Interviewer: What chemical problem does this site on the Enterobacteriaceae peptidase M10 metallopeptidase domain-containing protein pose?

Designer: It combines a strand edge, whose backbone needs hydrogen-bond partners, with nonpolar helical surfaces bordered by charges. A binder has to cover the greasy parts without burying polar groups unpaired. The structures and binding effects discussed here may be plausible, but all are computed, not measured.

Interviewer: The target sequence is: MRAIYLSVQQAWNGKITYSVSGESEFAKKFQGKALPFDVRIISASQNEDWLVIATKVLPGADLRTYVDFKNSTVHVDSADLEKVAKCINCNNTLQVNIPHEAGHVLGYLDDDYDSSSPYVGDISGLMNVGMELRERYLKNATITLNIIMPETKFTLLNVTK

The starting minibinder, of 85 residues, is: MPLLRISIIIRAIEDGYYFRLDIYPIYRGDDDEIEYEVTGRLYDSDDEILFTRTVYLRFDDDGNMVVRDENGERTIDIDKGEYVN

The two are predicted to dock like this:
Amino acid sequence: MRAIYLSVQQAWNGKITYSVSGESEFAKKFQGKALPFDVRIISASQNEDWLVIATKVLPGADLRTYVDFKNSTVHVDSADLEKVAKCINCNNTLQVNIPHEAGHVLGYLDDDYDSSSPYVGDISGLMNVGMELRERYLKNATITLNIIMPETKFTLLNVTK
Amino acid sequence: MPLLRISIIIRAIEDGYYFRLDIYPIYRGDDDEIEYEVTGRLYDSDDEILFTRTVYLRFDDDGNMVVRDENGERTIDIDKGEYVN
């Protein structure tokens, strides 16, 4: 479990900042500050959270990693912690899979390597076959933040690739 | 198997305040439609909850975000990030 936490944190944390504006006490207090966006994986005390099913496999085994929205589960295996090439002729681009799967949950993101995606050519992106972040990955998360907090507007400031 | 939560956290590090966003998908009956239960909580430096709100999000066939709360369903213009109705 610690390797899963570290993998997600290394890909997502320390790279994204927000600003805040508006009439709420929070917005007034923190306007003008760059607020870090972090991903945390924590133990839950209740069955309301995502259940991570981790399966230890032999090296080279290929159990499919996927998100099961019907049962609120994420299926991962130990091979999902390894850097792999998901695409032939993608300039030797490597991906660790677990942070990619976290993007499906955190931002409601689809796979950019799907041939129907307008971003299929963005090979180095985390939601494609690379490890780089993109501002577009936060669009729906930003909207979600702003519909929940009254009198407060979060604005994406910076995404470090 | 341990139960794990994946959360988004927006932090005011020097002041200890943070906003936490928890996203939980809900399967909606027979039609295979997925809705997300999303709870936002604002915490102070003592981990006391200052604010909490839950909404339900889904995406329609055009990819627009549809938000359901105590006042009903409204659609968000994803380009503006604003309600259209």

Each step is compared with the baseline, the best design so far. What happens with I23R and G40W?

Designer: The pair is strongly disfavored by the calculation. Binder I23 lies against target L106 and Y108; arginine gives up L106 and hydrogen-bonds to the target's V105 backbone. Tryptophan reaches target L145 and I148, but binder F19 and L21 lose contacts on that helix. Buried charge and crowding are both plausible causes.

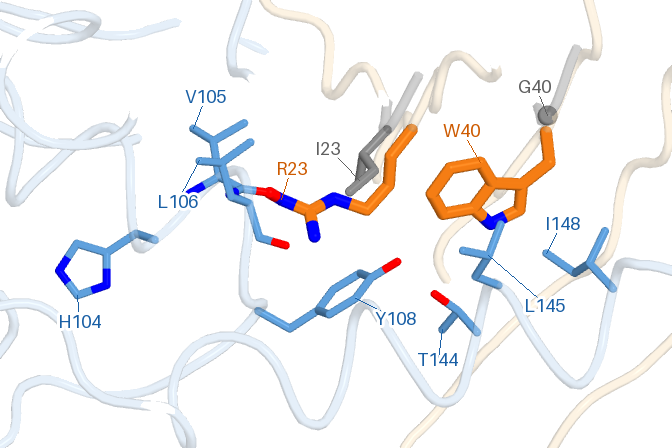
I23R and G40W near target V105, Y108, L145 and I148, with old side chains gray, new ones orange and target residues blue. The close-ups each come from a single predicted structure, whose polar contacts are dashed; the discussion ignores those that don't recur across predictions.

Interviewer: What about I10Y, I13Y and L21F?

Designer: They are predicted to be damaging. Binder position 10 stays among target Y18, L35, F37 and F154 but loses L145. Position 13 leaves target P36, and position 21 trades target L145 for I148. Rings may fit these spaces less well than aliphatic chains.

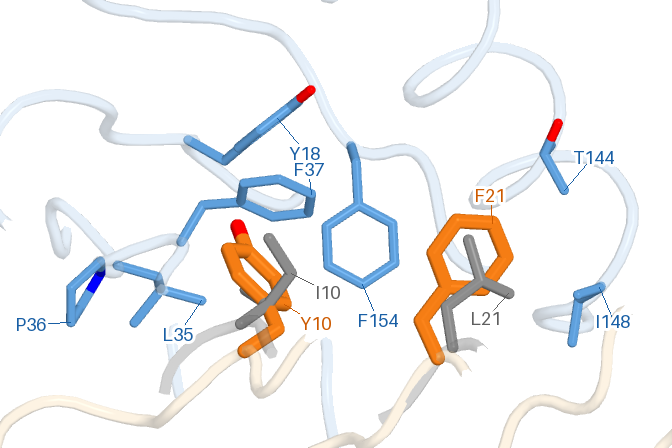
I10Y and L21F with target Y18, F37, T144 and I148.

Interviewer: And I9V, A12T and I23V?

Designer: These are predicted to be tolerated, with no gain, so the baseline stays. Binder V9 keeps the backbone bond to target D38, and T12 still meets target F30. Binder V23 loses target L106, apparently at little net cost.

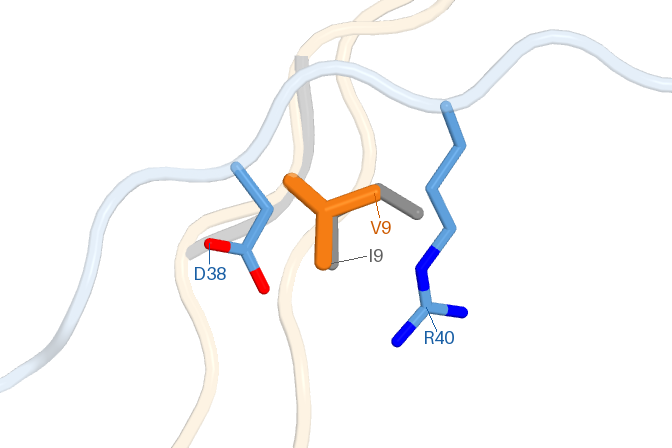
I9V beside target D38 and R40.

Interviewer: How do I8R, Y36V and F51Y fare?

Designer: The calculation disfavors them. Arginine bonds to the target's L106 backbone but puts a charge against nonpolar F37 and L106, which is probably costly. Binder position 36 loses target F69, while Y51 adds a bond to the target's I148 backbone.

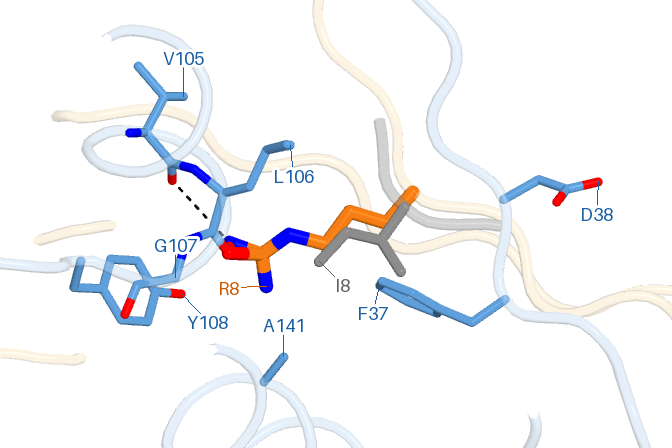
I8R among target F37, L106 and Y108.

Interviewer: What do L4F, V55I and L57I do?

Designer: The predicted effect is neutral, and they are not kept. Binder position 4 retains only target V52, position 57 loses target Y108, and I55 still touches target I148. New packing by binder I6, F19 and L21 may offset the losses.

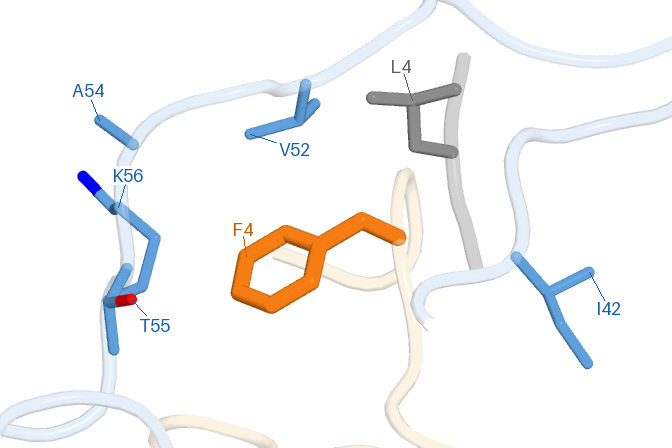
L4F near target I42 and V52, with the old binder laid onto the new pose.

Interviewer: And Y17W with R53N?

Designer: This pair is favored by the calculation and enters the baseline. Tryptophan keeps tyrosine's contacts with target K29 and F30, and its broader ring also reaches E25. Asparagine moves position 53's hydrogen bond from the target's I147 backbone to that of I148. Either substitution could be responsible.

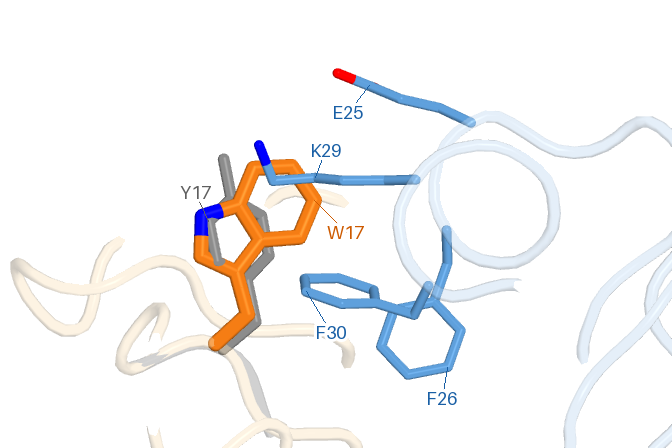
Y17W against target E25, K29 and F30.

Interviewer: What comes of M1E, I9A and D15Y?

Designer: Together they are predicted to be damaging. Glutamate gives up most of methionine's packing on target L51, I53 and A54. Alanine preserves strand pairing but no longer reaches target R40. Tyrosine rests on target K29 and K33 but cannot replace aspartate's salt bridges to them.

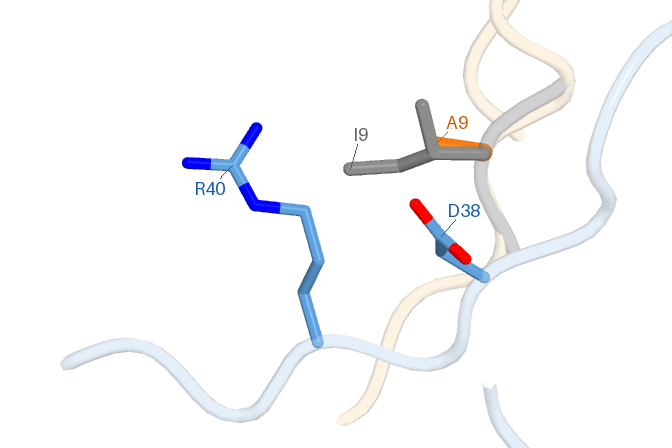
I9A beside target D38 and R40.

Interviewer: How about I6V and I78V?

Designer: They are predicted to be advantageous, and both carry forward. Binder I6 touches target L106, whereas valine also meets A102 and V105, perhaps because a smaller side chain lets the strand settle against that helix. Binder position 78 keeps target K139 and I143. Neither substitution is assessed alone.

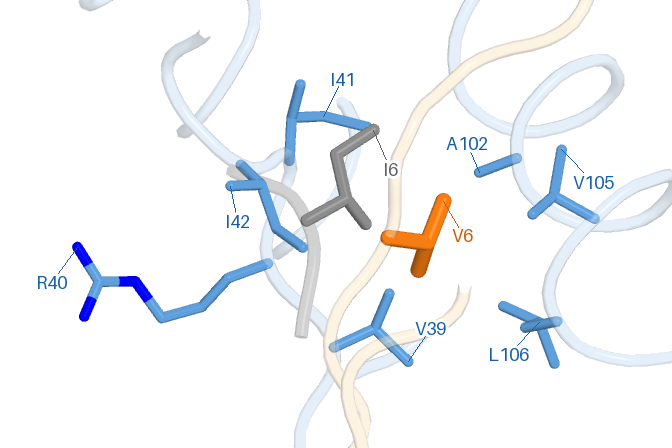
I6V with target A102, V105 and L106.

Interviewer: What of R5Y and D15E?

Designer: That step is disfavored by the calculation. Tyrosine gains packing on target A44 but forfeits the salt bridge to D49. Glutamate, despite retaining the charge, loses the bridge to target K29, suggesting that reach matters too.

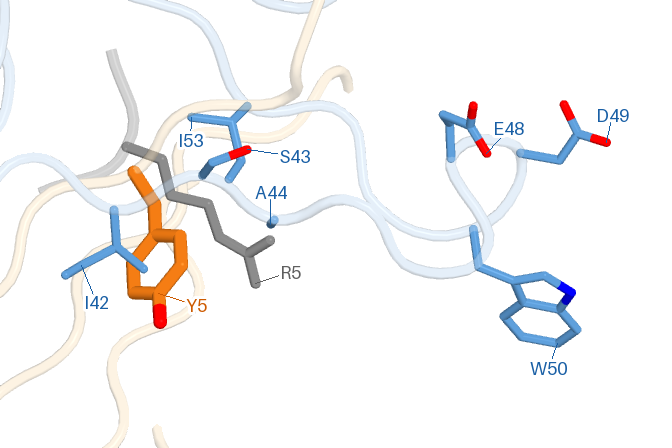
R5Y near target I42, A44 and D49.

Interviewer: And S7R with L42I?

Designer: The prediction is that they are damaging. Both positions keep their partners, target R40 and I42 for binder position 7, and target F26 and M149 for binder position 42, so direct contacts don't explain it. Elsewhere, binder I8 and I10 lose some nonpolar packing.

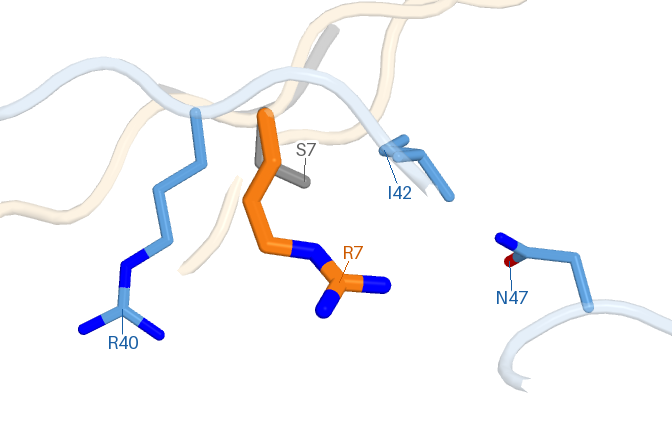
S7R beside target R40 and I42.

Interviewer: What follows from R11I, L21Y and M65R?

Designer: They are predicted to be severely damaging. The binder shifts on the target. Isoleucine removes the salt bridge to target D38, tyrosine loses target I148, and arginine leaves target I143 for Y108 and a hydrogen bond to T144. Larger polar groups against this helix may force the move.

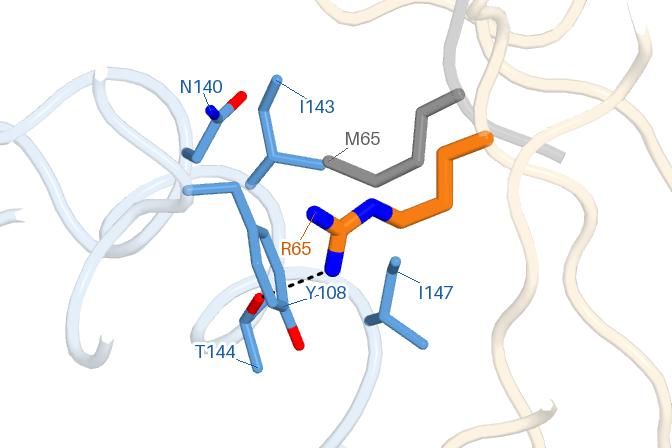
M65R among target Y108, I143 and T144.

Interviewer: How do P2L and R20E compare?

Designer: The calculation disfavors the pair. Glutamate turns a like-charge approach to target R40 into a salt bridge, and leucine grazes target V52 and A54 where proline has no steady partner. However, binder L4 and V6 lose target E101 and A102, respectively, which may outweigh the charge repair.

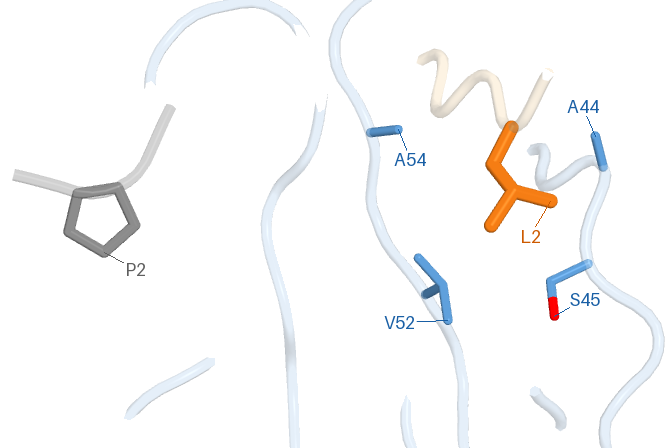
P2L near target V52 and A54, with the old binder laid onto the new pose.

Interviewer: And I9Y, P25V and Y36V?

Designer: This set is predicted to be damaging. Binder Y9 keeps target D38 and R40, and V36 keeps target Y108. But position 25 leaves target V105, and binder V6 loses target A102 and L106, suggesting poorer seating on that helix.

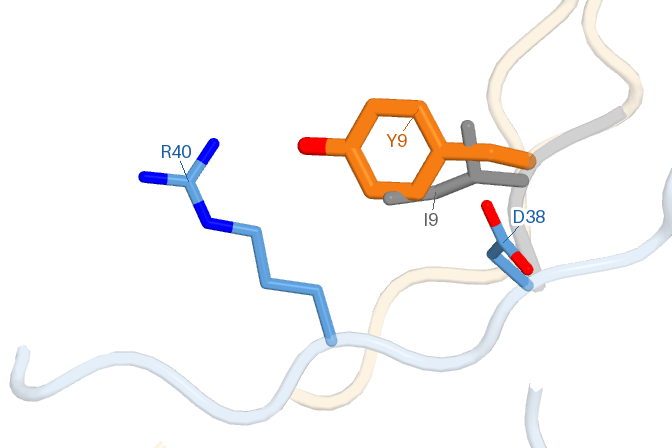
I9Y beside target D38 and R40.

Interviewer: What about R11I with F59W?

Designer: It is disfavored by the calculation. Isoleucine keeps the backbone bond to target P36 but offers D38 nothing in place of the salt bridge. Tryptophan holds target Y108 and loses N140, so the larger ring brings no new partner.

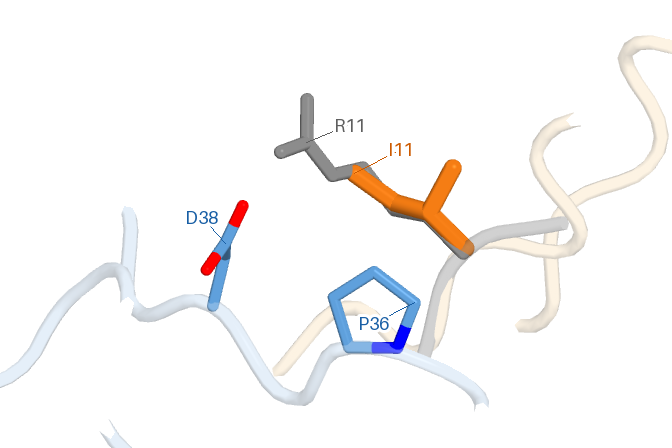
R11I beside target P36 and D38.

Interviewer: How do L4F, R5P and L57I fare?

Designer: The trio is predicted to be advantageous and becomes the baseline. Phenylalanine keeps leucine's contacts with target I41, E101 and A102. Proline drops the bridge to target D49 but retains the backbone bond to I42, which its carbonyl can still accept. Binder I57 adds target Y108, and binder M1 settles on target D80, I98 and E101. Proline may stiffen the terminal loop helpfully, but the earlier neutral step with L4F and L57I has a different background, so it doesn't isolate R5P.

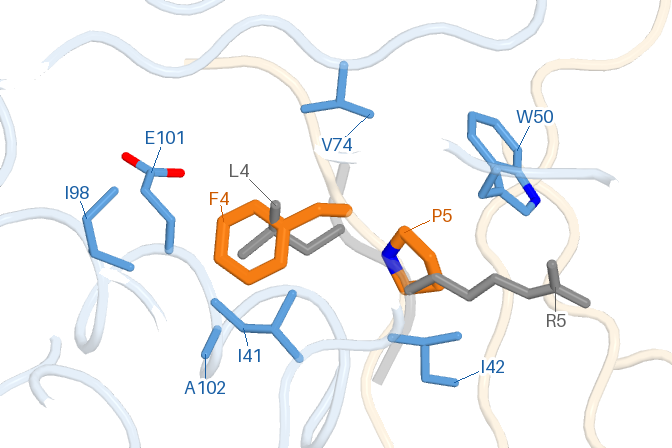
L4F and R5P with target I41, I42, E101 and A102.

Interviewer: What do N53H, M65H and I76K do?

Designer: They are disfavored by the calculation. Binder H53 touches target I148 but lacks asparagine's bond to its backbone. Binder H65 and K76 form hydrogen bonds to target T144 and N146, while losing target Y108 and I143, respectively. The new bonds may not repay the cost of stripping water from polar groups.

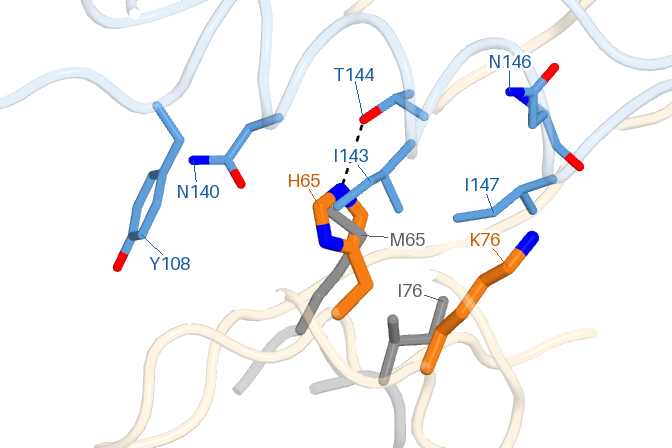
M65H and I76K near target I143, T144, N146 and I147.

Interviewer: And R11Y with D15L?

Designer: These are predicted to be tolerated, leaving the baseline unchanged. Both positions lose their salt bridges. In possible compensation, tyrosine lies across target P36 and D38 and bonds to R40, leucine keeps target F30, and binder E14 takes over the bridge to target K33.

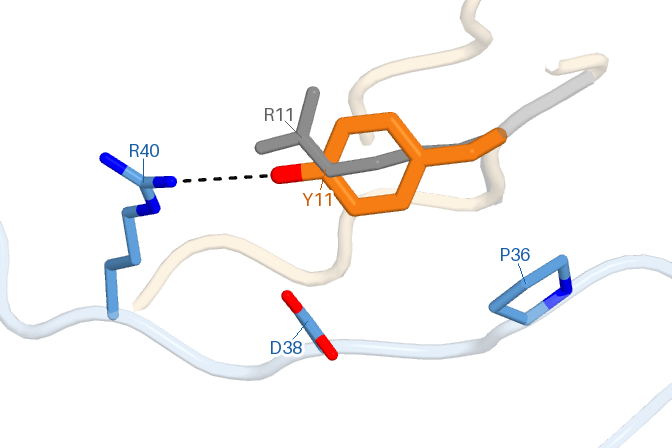
R11Y with target P36, D38 and R40.

Interviewer: What about P5R and W17K?

Designer: The substitutions are predicted to be damaging. Arginine returns without its bridge to target D49, and binder M1 comes away from target D80, I98 and E101. Lysine keeps target F30 but replaces tryptophan's packing on E25 and K29 with a positive charge near K29, which probably repels it.

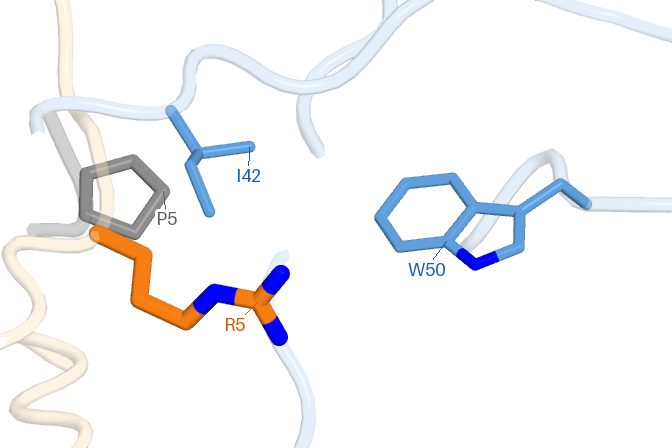
P5R near target I42 and W50.

Interviewer: Which design is best overall?

Designer: The one carrying L4F, R5P, I6V, Y17W, R53N, L57I and I78V. The calculation strongly favors it over the start, and its interface is confidently predicted.

Its sequence is: MPLFPVSIIIRAIEDGWYFRLDIYPIYRGDDDEIEYEVTGRLYDSDDEILFTNTVYIRFDDDGNMVVRDENGERTIDVDKGEYVN

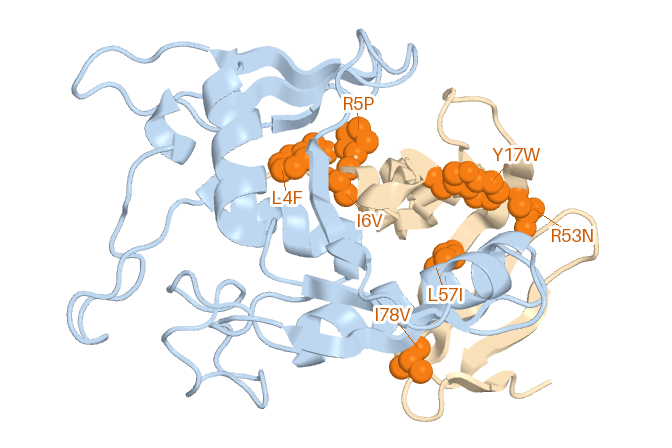
The final complex, with the target pale blue, the binder pale orange and side chains that differ from the start as orange spheres.

Interviewer: So what does this target want from a binder?

Designer: The predictions favor backbone pairing from binder positions 5, 7, 9 and 11 to target I42, R40, D38 and P36. Between them, aliphatic V6, I8 and I10 cover the target's nonpolar surface around L106 and F37. Hydrophobic binder residues at 19, 21, 57 and 65 cover the target helix around T144, with binder N53 bonding to its backbone. The favored design also has a broad ring at 17 beside target K29 and F30, and phenylalanine and proline at 4 and 5.

Because substitutions come in groups, rules for single positions remain inferences. Still, the predictions argue against positive charge at binder positions 8, 17, 23 and 65, against rings at 10 and 21, and against gaining polar bonds at the expense of packing. The salt bridges from binder positions 11 and 15 appear replaceable when suitable contacts take over.